Biochemist: The target is PrtR, an HTH-type transcriptional regulator from Pseudomonas: MRKNTSGPRFKALLEAANISTTGFAKFWGTEAQNVHNWYTRGVPAYRMEEVSRLLSVNSEWLKTGEGIKEAPSLNQPASNGDSFDAHDPQGAYRFIHPNDIELVFFKETPLGNGSDKTHVIQDQDLSIRLLRAPLDQLEIRPADAICAHMIGNSMAERIEDGSIVAIDRGLTQVVDGEIYAIEHDGMLRIKYLHRMPGNGLRLRSHNSAEYPDEVFRPAQIEEQRIHILGWVFWWSTVSKRRPVVPFL

The starting design is a 65-residue minibinder: MIARLREQRRRAFERLPALDGLRAFIQIYMAYAPYLPPDERRQLDRLLEEAADIGGEKYKREAAQ

Predicted starting complex, target first:
Amino acid sequence: MRKNTSGPRFKALLEAANISTTGFAKFWGTEAQNVHNWYTRGVPAYRMEEVSRLLSVNSEWLKTGEGIKEAPSLNQPASNGDSFDAHDPQGAYRFIHPNDIELVFFKETPLGNGSDKTHVIQDQDLSIRLLRAPLDQLEIRPADAICAHMIGNSMAERIEDGSIVAIDRGLTQVVDGEIYAIEHDGMLRIKYLHRMPGNGLRLRSHNSAEYPDEVFRPAQIEEQRIHILGWVFWWSTVSKRRPVVPFL
Amino acid sequence: MIARLREQRRRAFERLPALDGLRAFIQIYMAYAPYLPPDERRQLDRLLEEAADIGGEKYKREAAQ
Repeated sequence: MRKNTSGPRFKALLEAANISTTGFAKFWGTEAQNVHNWYTRGVPAYRMEEVSRLLSVNSEWLKTGEGIKEAPSLNQPASNGDSFDAHDPQGAYRFIHPNDIELVFFKETPLGNGSDKTHVIQDQDLSIRLLRAPLDQLEIRPADAICAHMIGNSMAERIEDGSIVAIDRGLTQVVDGEIYAIEHDGMLRIKYLHRMPGNGLRLRSHNSAEYPDEVFRPAQIEEQRIHILGWVFWWSTVSKRRPVVPFL
Repeated sequence: MIARLREQRRRAFERLPALDGLRAFIQIYMAYAPYLPPDERRQLDRLLEEAADIGGEKYKREAAQ
């Protein structure tokens, strides 16, 4: 009967992360043969906590194969409980959340050719970070995920002016009633889209009392340079001002 | 893409202890690698290999303190 060691679990973790035995050994300043020995004999006890932290797994699971595999977030050892390392003398690890994805912003920008026309391009200076797991659940590729600002009240009170929206550029096919970002004659617009007979497109605002539906035939879509940028899958609104606490 | 991920690697090792910096970049690698074309995937693979070296040198300095 085979001895149950951490070795096979450790090897599988390195393979999943595409970390070579040699590369792993270099980090610790040890020989690759020592790491090869860990695959059969298990991870040494004096390394167990550090290896578990490096590979984002619970040390008890790595050690025994029992319990929850996934480690808690690297977020600050904060409000809802301790980090796994209660000894951390730094106490103030600047957490990069390893499960989040950086989304860059796109914005409507003047062409700068003397016209009042615009185009939608990346804002080189602005990004946000979102958790990876919701993107994975929605089958959104990180490379396809971008952000933009909602400008105006056409989607109020669903998406308020100044909100951040997240857009999946990988889904440009119209699913009736879903929210999309479009580029319309160089302008960035956010609307519900509906297919119309004859390959037409209907744009619908949530604020329909002020913004009637707009219907475009294929010739108008081409003529007015209407391009679907992608599906809006998330939005967030930050309060416009900090409330004042009145005197008692 | 690759330039942005290289900068994220640099910031991770600048801002974090060696072990946590490498952990952070491993997570970044795993998030992006499946979605990159072959040429960019090879570049990202090289960034990960280099991260072990960068992290190892930093880890050694931390142990000497």

Where does it sit?

Structural biologist: Its second helix lies along target residues A17, I19, F27, R53, L54 and S56. Its third helix reaches the target's N18, F27 and W28, and its first meets the target's E102. All structures and binding effects here are computed predictions, not measurements. We compare each mutant with the baseline, meaning the best design so far.

Biochemist: What does R4W do in the first helix?

Structural biologist: R4 forms a salt bridge with target E102. Replacing it is predicted to be beneficial, and this mutant becomes the baseline. Tryptophan rests against target E102 and V104, so its broad ring may offer more through packing than arginine does through charge.

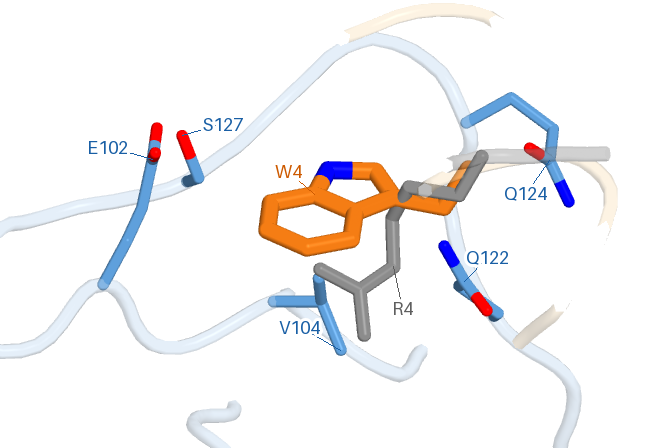
R4W, with the old side chain in gray, the new one in orange, and target residues including E102 and V104 in blue. These views use one predicted model apiece and draw its polar contacts as dashes; some don't hold up in repeat predictions, and the text doesn't count them.

Biochemist: And G56A, in the third helix?

Structural biologist: G56 just grazes target K26 and F27. The mutation is predicted to be strongly deleterious, and the binder has no reliable placement. Glycine probably lets the helix approach so closely that even a methyl group is too much.

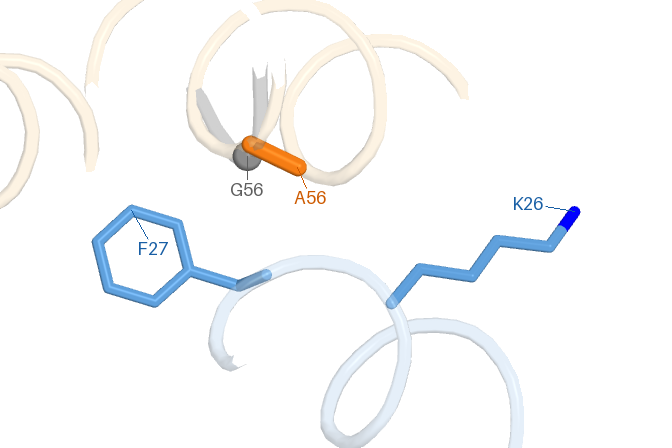
G56A overlaid on the baseline pose, beside target K26 and F27.

Biochemist: What about D20Y, in the second helix?

Structural biologist: D20 makes a salt bridge to target R53. Tyrosine here is predicted to be highly deleterious. No dependable complex emerges, perhaps because a bulky, neutral ring cannot replace the charge pairing.

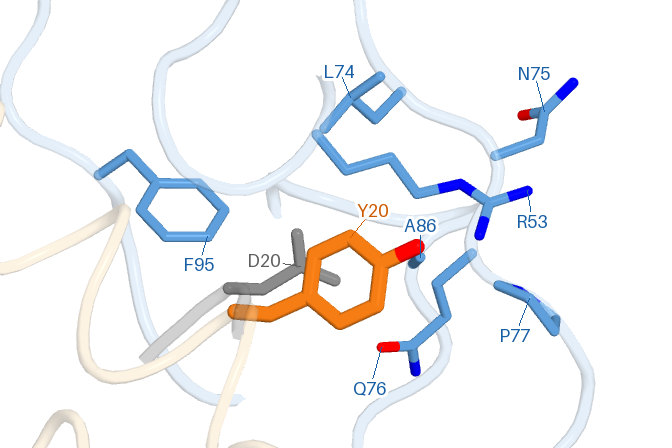
D20Y among target residues including R53, L74 and F95.

Biochemist: How does L19E fare next door?

Structural biologist: L19 nestles against target E50, R53 and L54. The predicted effect is severely deleterious. The mutant's position is uncertain, but glutamate would plausibly sacrifice nonpolar packing while bringing a negative charge near target E50.

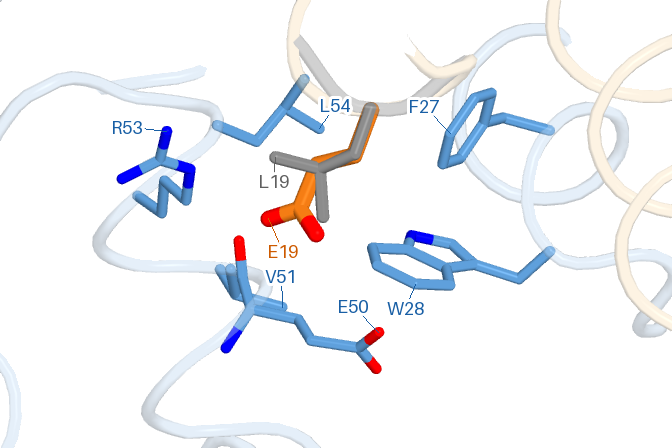
L19E superimposed on the baseline pose, with target residues including E50, R53 and L54.

Biochemist: Back in the first helix, what happens with R15F?

Structural biologist: In the baseline, R15 leans on target Y93. This change is predicted to be strongly deleterious, leaving no trustworthy arrangement to inspect. The site may prefer a flexible, polar side chain to a rigid ring, though that is tentative.

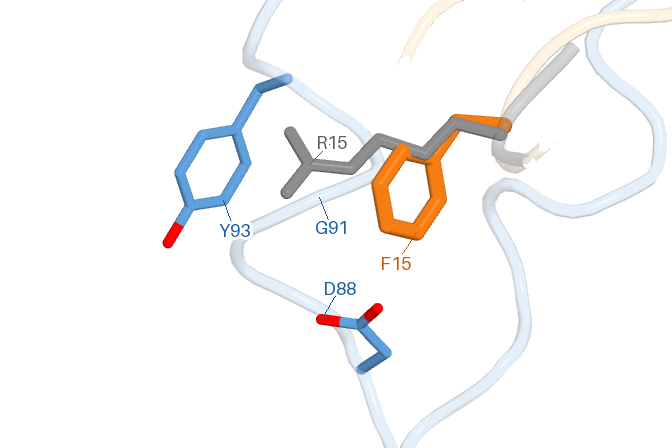
R15F near target D88, G91 and Y93.

Biochemist: And Q27W, in the second helix?

Structural biologist: Q27 hydrogen-bonds to target S56. Tryptophan is predicted to be markedly deleterious. It keeps that bond and adds packing against the serine, but the binder moves: its L19 gains contact with target W28, while its Y32 leaves target I101. Accommodating the ring seems to disturb the wider fit.

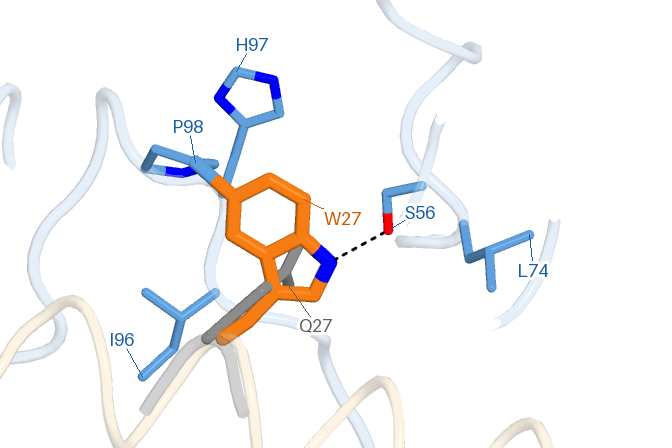
Q27W with target residues including S56, L74 and P98.

Biochemist: What comes of A52F, in the third helix?

Structural biologist: A52 sits against target G23. This mutation is predicted to be strongly beneficial, and it joins R4W in the baseline. Phenylalanine reaches target I19 and F24 as well as G23, although binder I28 loses touch with target I96. The ring likely fills hydrophobic space that alanine leaves empty over the glycine.

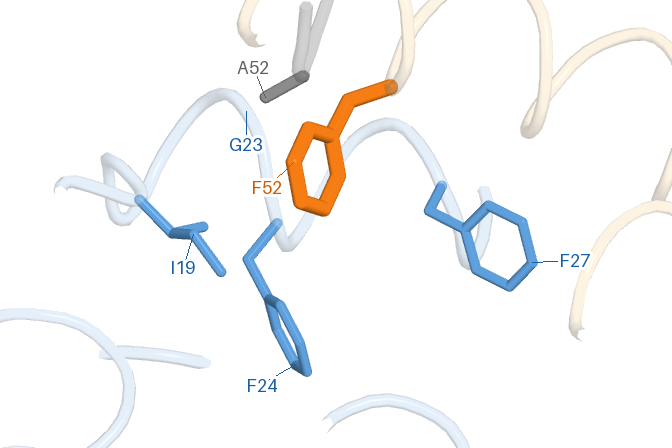
A52F beside target I19, G23, F24 and F27.

Biochemist: Does Y32M change anything?

Structural biologist: Y32, in the second helix, only brushes target I101. The swap is predicted to be neutral, so the baseline stands. Methionine finds no lasting partner, the binder shifts, and its D20 meets target Q90. The tyrosine apparently contributes little.

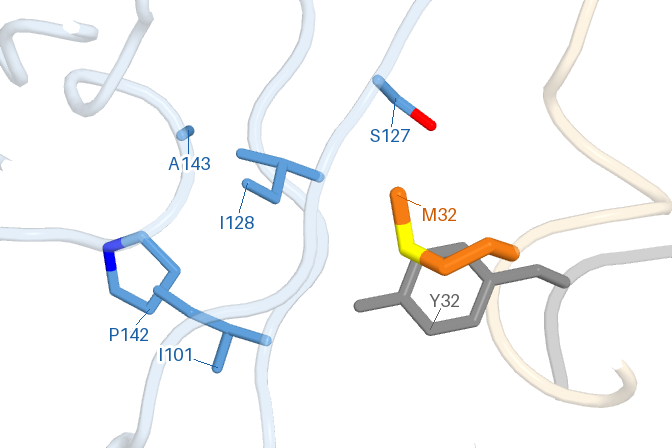
Y32M near target residues including I101 and P142.

Biochemist: What about reversing a charge with E49R?

Structural biologist: E49, in the third helix, hydrogen-bonds to target S20. The reversal is predicted to make little difference and is not kept. Arginine has no consistent target contact, while binder I28 regains target I96. The original hydrogen bond looks dispensable.

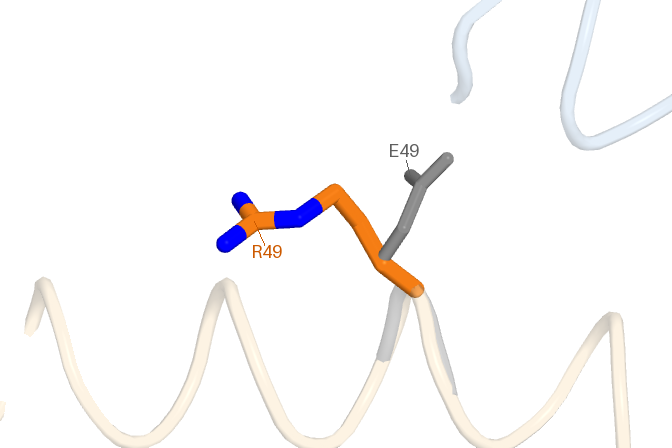
E49R, with the old binder overlaid on the new pose and no target residue near enough to draw.

Biochemist: Returning to binder position 19, how does L19Y do?

Structural biologist: The leucine still contacts target E50, R53 and L54. Tyrosine is predicted to be strongly deleterious. It adds packing with target F27 and W28 and hydrogen bonds to the backbone of E50 and L54. However, the binder is displaced, separating its A18 from target F27, its R23 from target S56, and its I26 from target I19. Together with L19E, this suggests a site suited to a medium-sized nonpolar side chain.

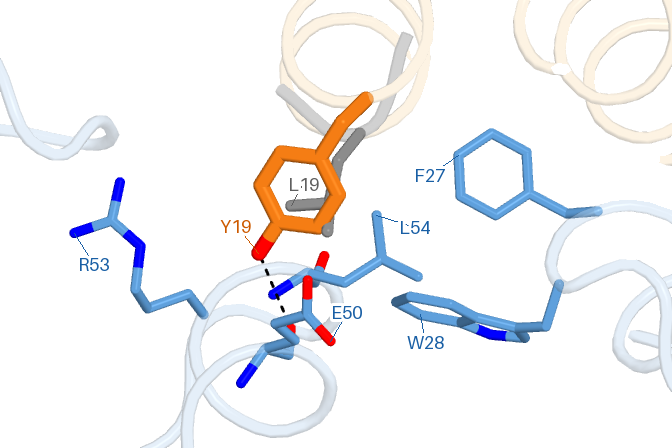
L19Y among target F27, W28, E50, R53 and L54.

Biochemist: And R11I, in the first helix?

Structural biologist: R11 has no persistent contact with the target. The mutation is predicted to be deleterious. Isoleucine has none either, but the pose changes and binder W4 comes away from target E102. The contacts don't explain why it moves.

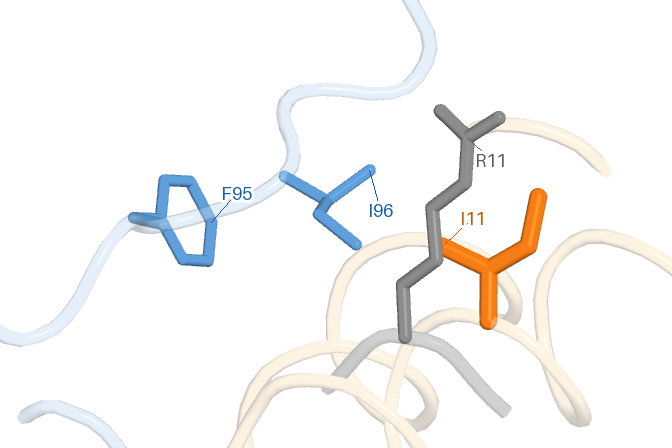
R11I with target F95 and I96.

Biochemist: What does M30F do in the second helix?

Structural biologist: M30 lies over target A16 and A17. A large deleterious effect is predicted. Phenylalanine touches the same alanines, yet the binder repositions, its I26 losing packing with target I19 and its Y29 with target N18. Flexible methionine probably conforms to this surface better than a stiff ring.

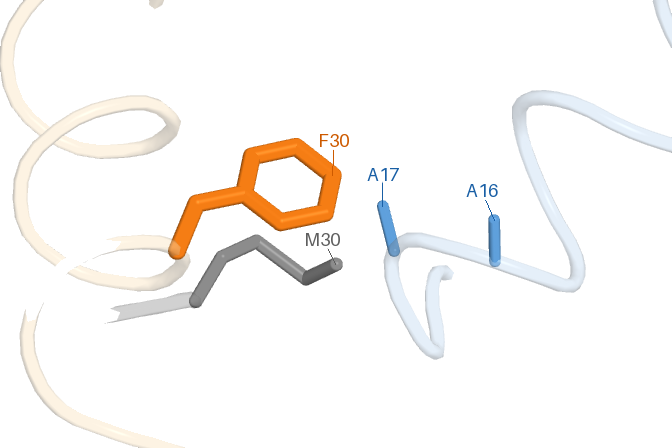
M30F beside target A16 and A17.

Biochemist: How about A31Y, one residue along?

Structural biologist: A31 makes no stable target contact in the baseline. Tyrosine is predicted to be neutral and is not carried forward. It hydrogen-bonds to target R132 and lies against R132 and P142, while binder I28 picks up target I96. Extra contacts at this edge seem to be worth little.

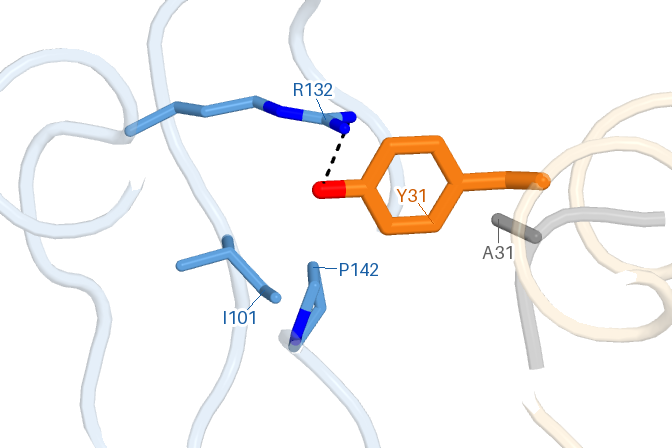
A31Y near target I101, R132 and P142.

Biochemist: What happens with R23I, in the same helix?

Structural biologist: R23 hydrogen-bonds to target S56 and the backbone of target R53 and P72. It also presses against the target's R53, L54 and L74, despite R53's like charge. Isoleucine is predicted to be severely deleterious. It retains only the packing with R53 and L54. As the pose shifts, binder L19 trades target R53 for F27, and binder I26 and M30 lose target I19 and A16, respectively. Arginine's reach and polar tip likely hold this helix in register.

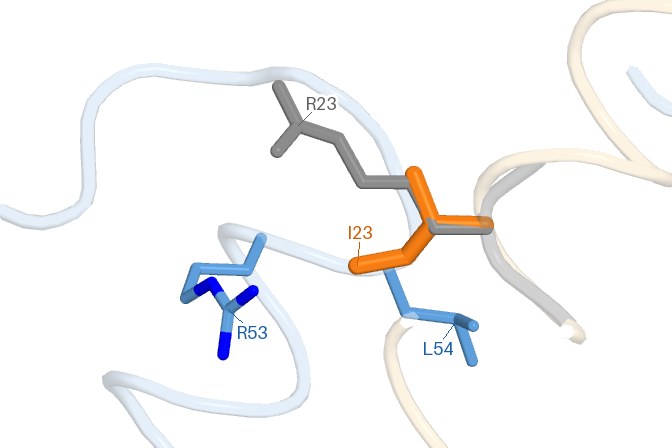
R23I beside target R53 and L54, with the old binder overlaid on the new pose.

Biochemist: And Y35H?

Structural biologist: Y35, toward the end of the second helix, skims target R141 and A143. Histidine is predicted to leave binding about the same, so it is not adopted. It settles against target P142, and binder I28 contacts target I96. This position appears peripheral.

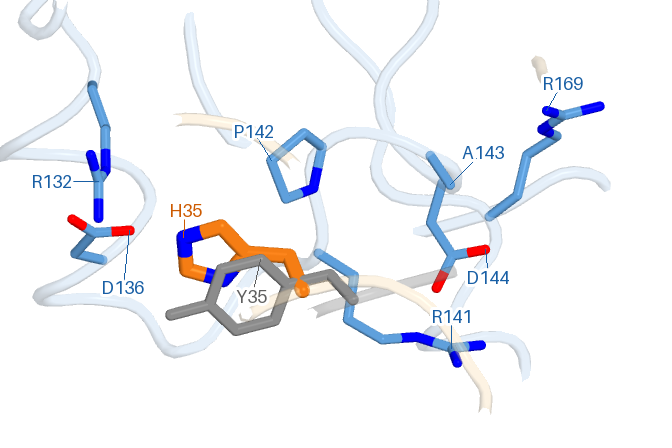
Y35H with target residues including R141, P142 and A143.

Biochemist: Which design comes out best overall?

Structural biologist: The one carrying R4W and A52F. Together they are predicted to be strongly beneficial relative to the start, and the interface is modelled with confidence. Its sequence is: MIAWLREQRRRAFERLPALDGLRAFIQIYMAYAPYLPPDERRQLDRLLEEAFDIGGEKYKREAAQ

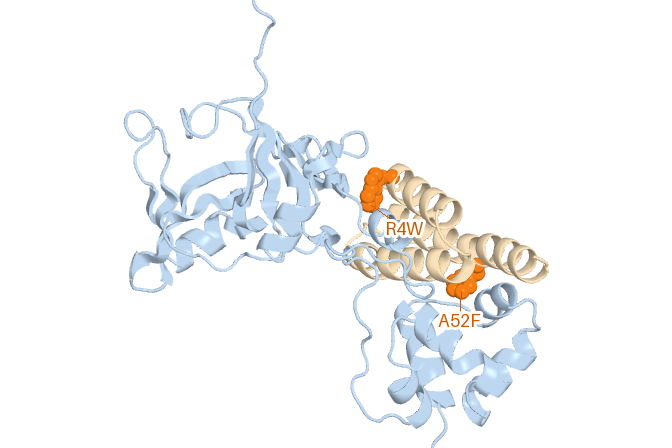
The final complex, with the target in pale blue, the binder in pale orange, and the R4W and A52F side chains as orange spheres.

Biochemist: So what does this target want from a binder?

Structural biologist: The predictions favor a closely fitted second helix. That means a medium-sized hydrophobic residue at binder position 19 against target L54, an acid at 20 for target R53, and arginine at 23 to reach the target's backbone and S56. They also favor a slim polar side chain at 27 and flexible methionine at 30. Elsewhere, aromatics suit binder position 52, over target I19, G23 and F24, and position 4, beside target E102. Binder L22, I26, Y29 and Y59 also line the interface, though no mutant tests them.

The predictions disfavor large rings at binder positions 19, 20, 27 and 30, an acid at 19, and even alanine in place of G56. They also discourage hydrophobic replacements for binder R11, R15 and R23. Positions 31, 32, 35 and 49 tolerate the mutations tried without gaining from them. Added bulk is expected to help where it fills available space while leaving the second helix seated.